# Reshaping a helical minibinder against a DNA-binding protein

Let's begin with the surface our binder covered: a mostly helical face of a DNA-binding protein, with a hydrophobic middle and a rim of charged side chains. None of these binders was made or tested, so all structures and binding effects are predictions.

Here is the target, possibly one domain of the protein: MKHRDCFYFEGSAVCMTGYQIRMTEHELAELFHTTVGLIRKGIRETRKDGLPVRVGAEVLENGLLEEVYDTETILAVSFRIQSGHAAMFRRWLAGKVLQKECGMMSVFVSIGHGTGC

And here is the 71-residue starting binder: PSPLEMRQMMRRKMKPFVRALLRVAKVMIKKLSKGKRSKGEEEIFQDALLLESLSIEFLAMAEAEEEAEAN

Two binder helices lay across the target's Leu75, Phe79, Leu93 and Ala94, with salt bridges around the edge. A script chose each step's edits and applied them to the baseline, the best design so far.

## Step 1: R23V+E41N

R23V+E41N left predicted affinity about the same, and the baseline stayed. Valine gave up the salt bridge from the binder's Arg23 to the target's Glu72, while the new Asn41 hydrogen-bonded to the target's Gln82. Loss and gain may have cancelled, though the binder also shifted.

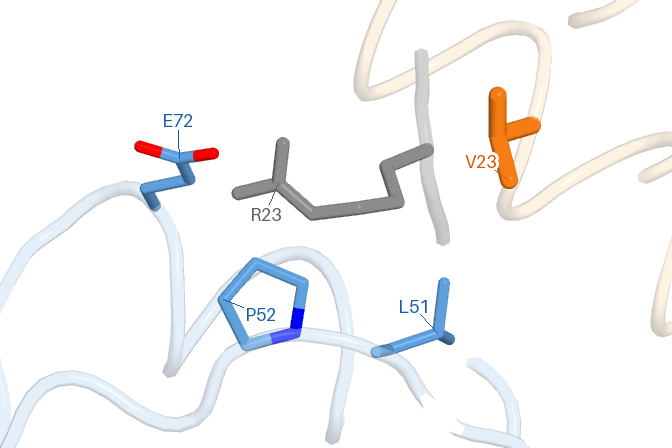
R23V, with the old side chain in gray, the new one in orange, and target residues Leu51, Pro52 and Glu72 in blue. The close-ups each come from a single predicted structure, whose polar contacts are dashed; a bond that most other predictions lack is treated as absent in the text.

## Step 2: D47P

With D47P, predicted affinity fell, and the edit was dropped. Asp47, in the binder's second helix, had formed salt bridges with the target's Arg90 and Arg91. Proline kept only the packing against Arg90, and the binder moved. Losing the charge probably mattered, as may proline's tendency to disrupt helices.

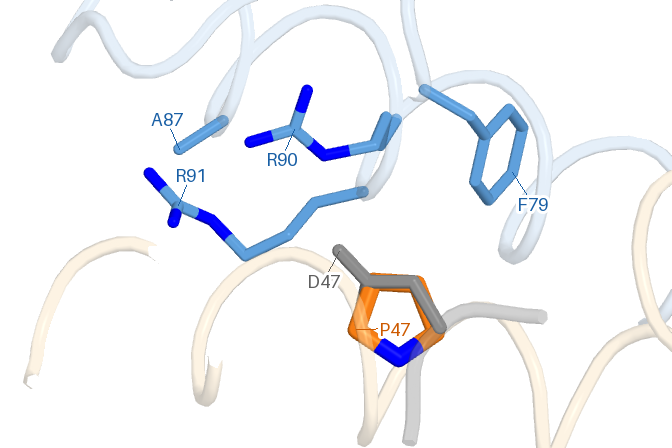
D47P beside the target's Phe79, Ala87, Arg90 and Arg91.

## Step 3: L51M+E65K

L51M+E65K was expected to help, and both edits entered the baseline. The binder's Met51 rested on the target's Phe79, Leu93 and Ala94, just as leucine had. The new Lys65 grazed the target's Glu101, where a positive charge should suit better than a negative one. Either a more adaptable fit or that charge reversal could have been responsible.

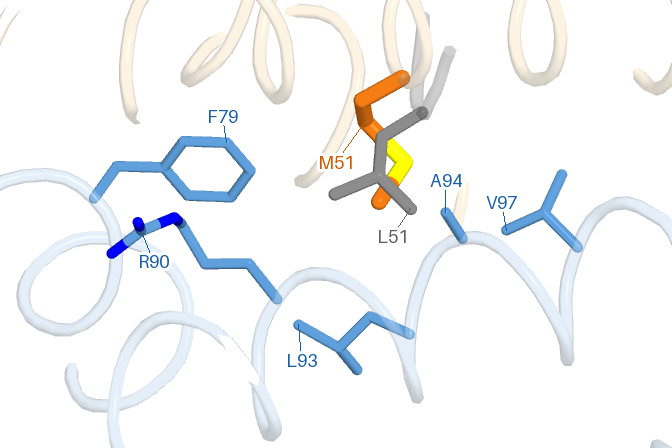
L51M among the target's Phe79, Leu93 and Ala94.

## Step 4: R23Q+K31A

Predicted affinity hardly moved with R23Q+K31A, so neither edit was kept. The binder lost salt bridges to the target's Glu72 and Asp49, but also shed a positive charge near the target's Arg80. That relief may have offset the losses, together with glutamine's packing against the target's Leu51 and a new bridge from the binder's Lys65 to the target's Glu101.

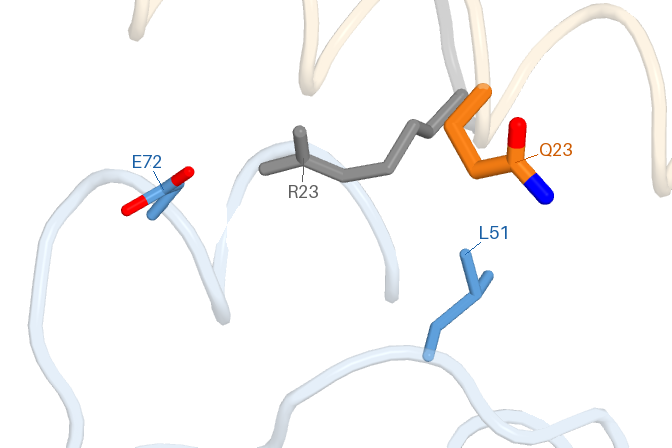
R23Q near the target's Leu51 and Glu72.

## Step 5: M14L

M14L made little difference to predicted affinity and was set aside. In the binder's first helix, Met14 had touched the target's Met104, and leucine reached Glu101 and Phe108 as well. However, the binder's Ala20 and Arg23 lost their contacts with the target's Glu72, perhaps making this an even trade.

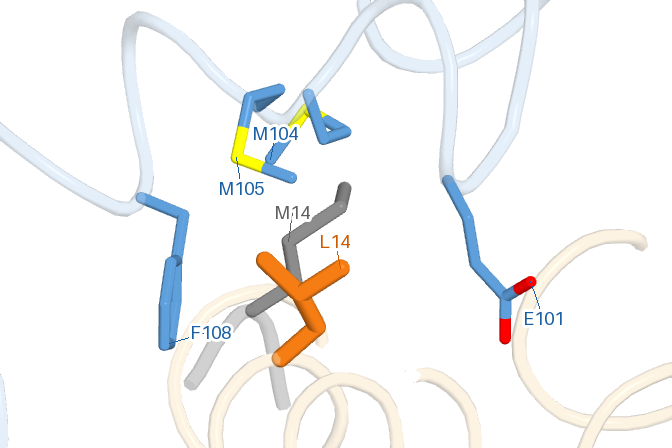
M14L with the target's Glu101, Met104, Met105 and Phe108.

## Step 6: E41W

E41W was expected neither to help nor to hurt, and the baseline stood. The binder's Glu41 had only brushed the target's Gln82, whereas tryptophan lay against both Gln82 and Arg80. A large ring on these polar rim residues probably buried too little hydrophobic surface to matter.

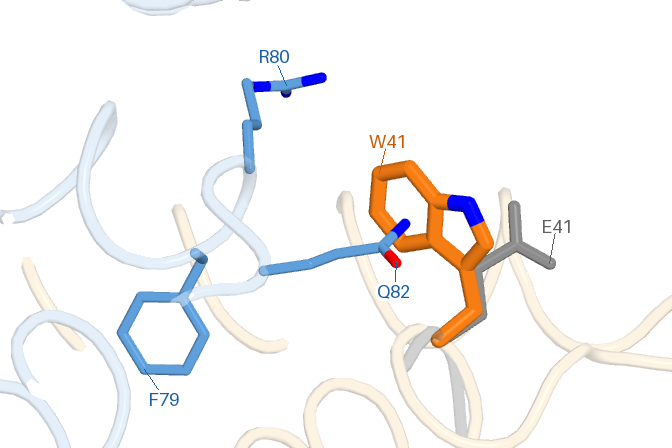
E41W next to the target's Phe79, Arg80 and Gln82.

## Step 7: G40D+A48L

Predicted affinity fell with G40D+A48L, and the pair was discarded. Binder position 40 still grazed the target's Gln82, and position 48 still met its Phe79. But the binder shifted, and its Asp47 lost the bridges to the target's Arg90 and Arg91. Leucine may have been too bulky for alanine's place, though the aspartate could also have contributed.

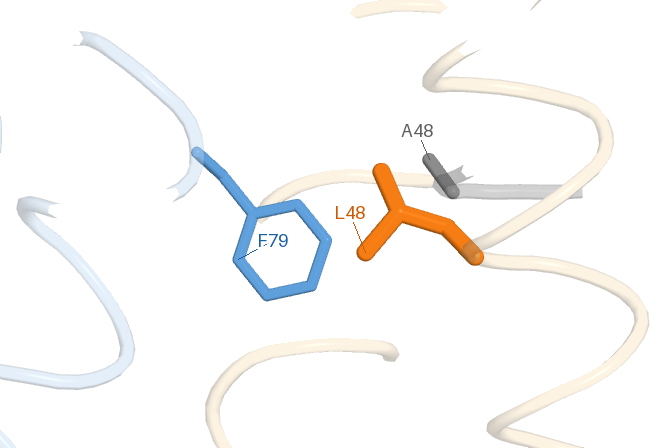
A48L against the target's Phe79.

## Step 8: F17L+A48F

F17L+A48F was expected to hurt badly and was rejected. Beforehand, the binder's Phe17 had lightly touched the target's Thr71, and its Ala48 had sat against the target's Phe79. Afterwards, the binder could not be placed reliably, leaving no new contacts to interpret. Crowding at position 48 would fit both this step and the previous one, but neither changed that position alone.

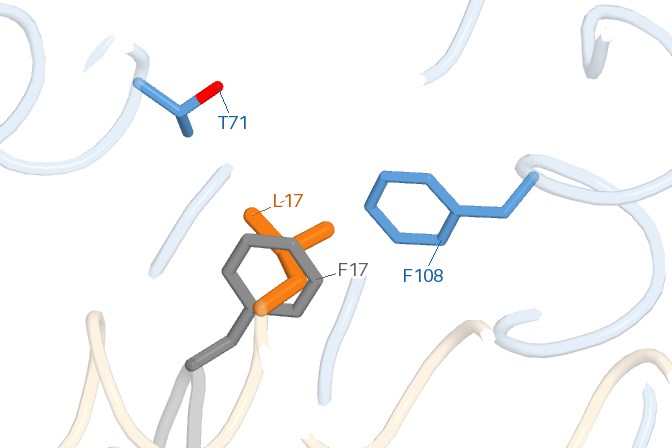
F17L with the target's Thr71 and Phe108.

## Step 9: M28Q

After M28Q, predicted affinity was essentially unchanged, and methionine stayed. Like the binder's Met28, glutamine lay against the target's Arg80, and it added hydrogen bonds to that residue and the backbone of neighbouring Phe79. Those bonds may only have repaid the cost of taking an amide out of water.

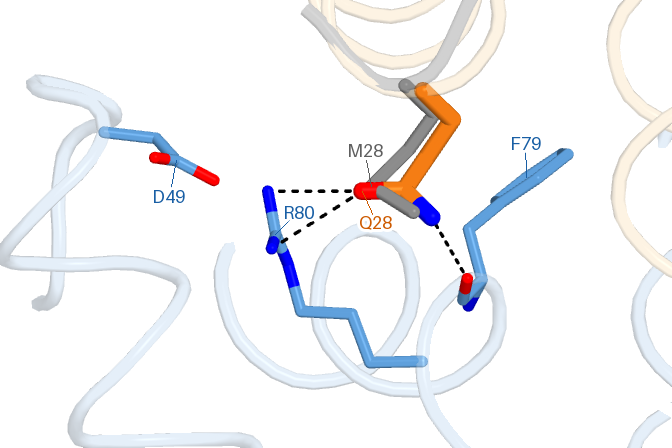
M28Q beside the target's Asp49, Phe79 and Arg80.

## Step 10: P16T

Predicted affinity rose with P16T, which joined the baseline. Notice that neither residue at binder position 16 made a lasting contact with the target. Next door, however, the binder's Phe17 gained packing against the target's Glu72 and Phe108, and its Val18 against the target's Met104. Removing proline plausibly let the first helix present these neighbours better.

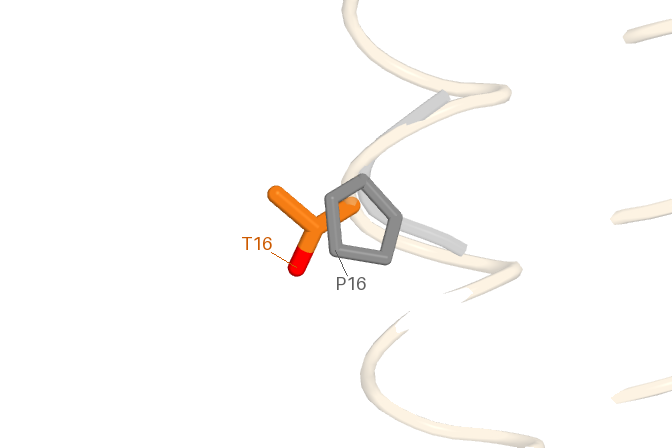
P16T, with no target residue near enough to be drawn.

## Step 11: F17L

On its own, F17L left predicted affinity about level and was not kept. The binder's Phe17 by now spanned a broad target patch, of which leucine retained Leu75 and Met104. A smaller hydrophobic side chain apparently sufficed. That cast more suspicion on A48F in step 8, although the baseline had since changed.

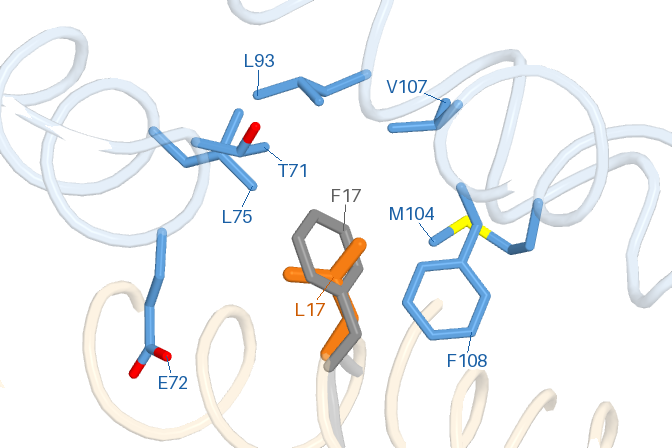
F17L among the target's Thr71, Glu72, Leu75, Met104, Val107 and Phe108.

## Step 12: M51F

M51F brought no clear change in predicted affinity, so the binder kept Met51. Phenylalanine held on to the target's Phe79, Leu93 and Ala94 and added Leu75 and Arg90. Meanwhile, the binder's Phe17 lost the target's Leu75 and Val107, suggesting that the ring mostly redistributed the packing.

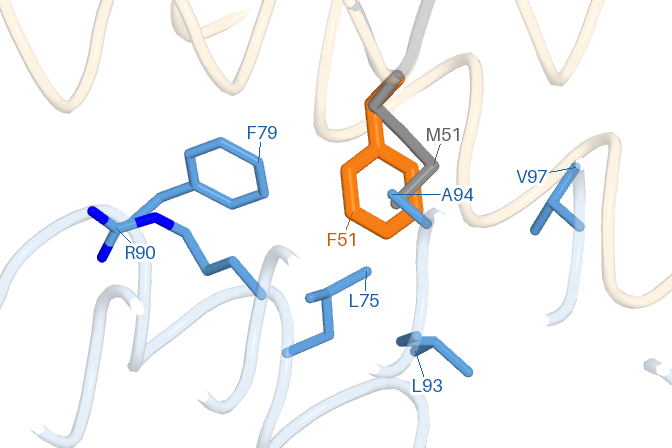
M51F surrounded by the target's Leu75, Phe79, Arg90, Leu93 and Ala94.

## Step 13: M14R+R23M

The pair M14R+R23M came out about even in predicted affinity and was left behind. Arginine at binder position 14 traded packing against the target's Glu101, Met104 and Met105 for hydrogen bonds to the backbone of its Val97 and Gln99, perhaps an exchange of similar worth. At position 23, methionine touched the target's Leu51 as arginine had.

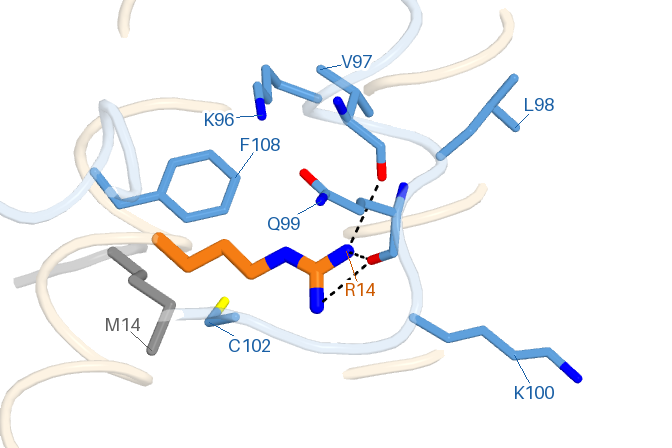
M14R near the target's Val97, Gln99 and Phe108.

## Step 14: R12A

Predicted affinity held steady with R12A, and so did the baseline. Neither arginine nor alanine at binder position 12 engaged the target consistently, which probably explains why losing the charge mattered so little.

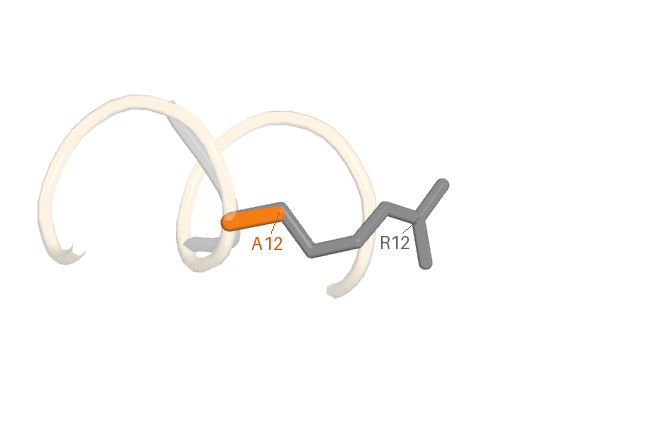
R12A, with no target residue within drawing range.

## Step 15: K13I

K13I had no appreciable effect on predicted affinity and was not adopted. The binder's Lys13 had skimmed the target's Phe108, and isoleucine settled against that ring. Any benefit may have been offset as the binder's Phe17 lost contact with the target's Glu72.

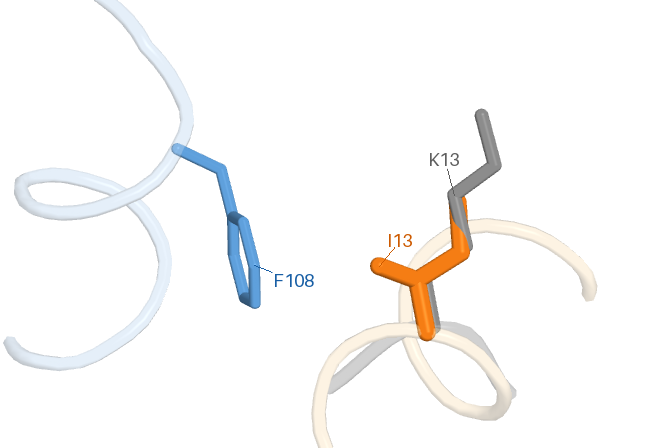
K13I beside the target's Phe108.

## Step 16: A25T

With A25T, predicted affinity rose, and the edit was carried forward. The binder's Ala25 had made no stable contact, but threonine reached the target's Phe79. Elsewhere, the binder's Met14 left the target's Glu101, Met104 and Met105 for Lys96, while its Lys13 and Phe17 gained the target's Tyr19 and Met16, respectively. The gain could have come from covering Phe79 more fully, from this rearrangement, or from both.

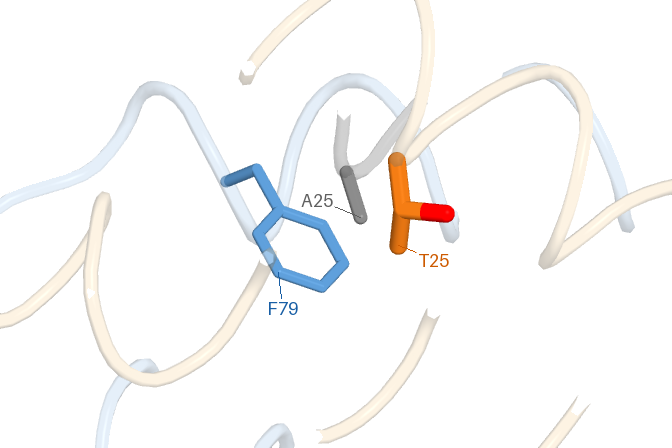
A25T against the target's Phe79.

## What this target wants from a binder

The best design carried P16T+A25T+L51M+E65K, with a confidently modelled interface and predicted affinity far above that of the start.

This was its sequence: PSPLEMRQMMRRKMKTFVRALLRVTKVMIKKLSKGKRSKGEEEIFQDALLMESLSIEFLAMAEAKEEAEAN

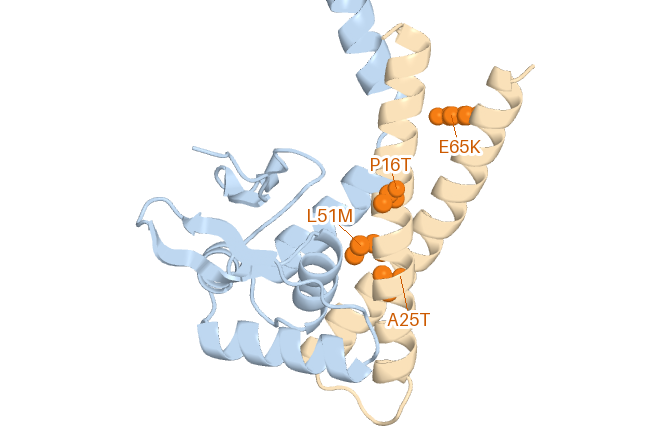
The whole final complex, with the target in pale blue, the binder in pale orange, and side chains that differ from the start as orange spheres.

So what should we take away? The predictions favored a largely hydrophobic cradle around the target's Phe79, built from the binder's Leu21, Val24, Thr25, Met28, Ile44, Ala48 and Met51. The binder's Phe17, Leu54 and Phe58 extended that packing toward the target's Leu75, Ala94 and Val97. Binder positions 17 and 51 accepted either aliphatic or aromatic side chains, position 28 tolerated glutamine, and position 25 did better with threonine than alanine.

At the rim, the predictions favored keeping the binder's acidic Asp47 opposite the target's Arg90. The binder's Lys65 ended up paired with the target's Glu101, although its effect was never isolated, and the bridges from binder positions 23 and 31 appeared dispensable.

The things to avoid were proline at binder positions 16 and 47 and, probably, bulk at position 48. Finally, extra contacts alone often left predicted affinity unchanged, so judge an edit by what the whole interface gains and loses.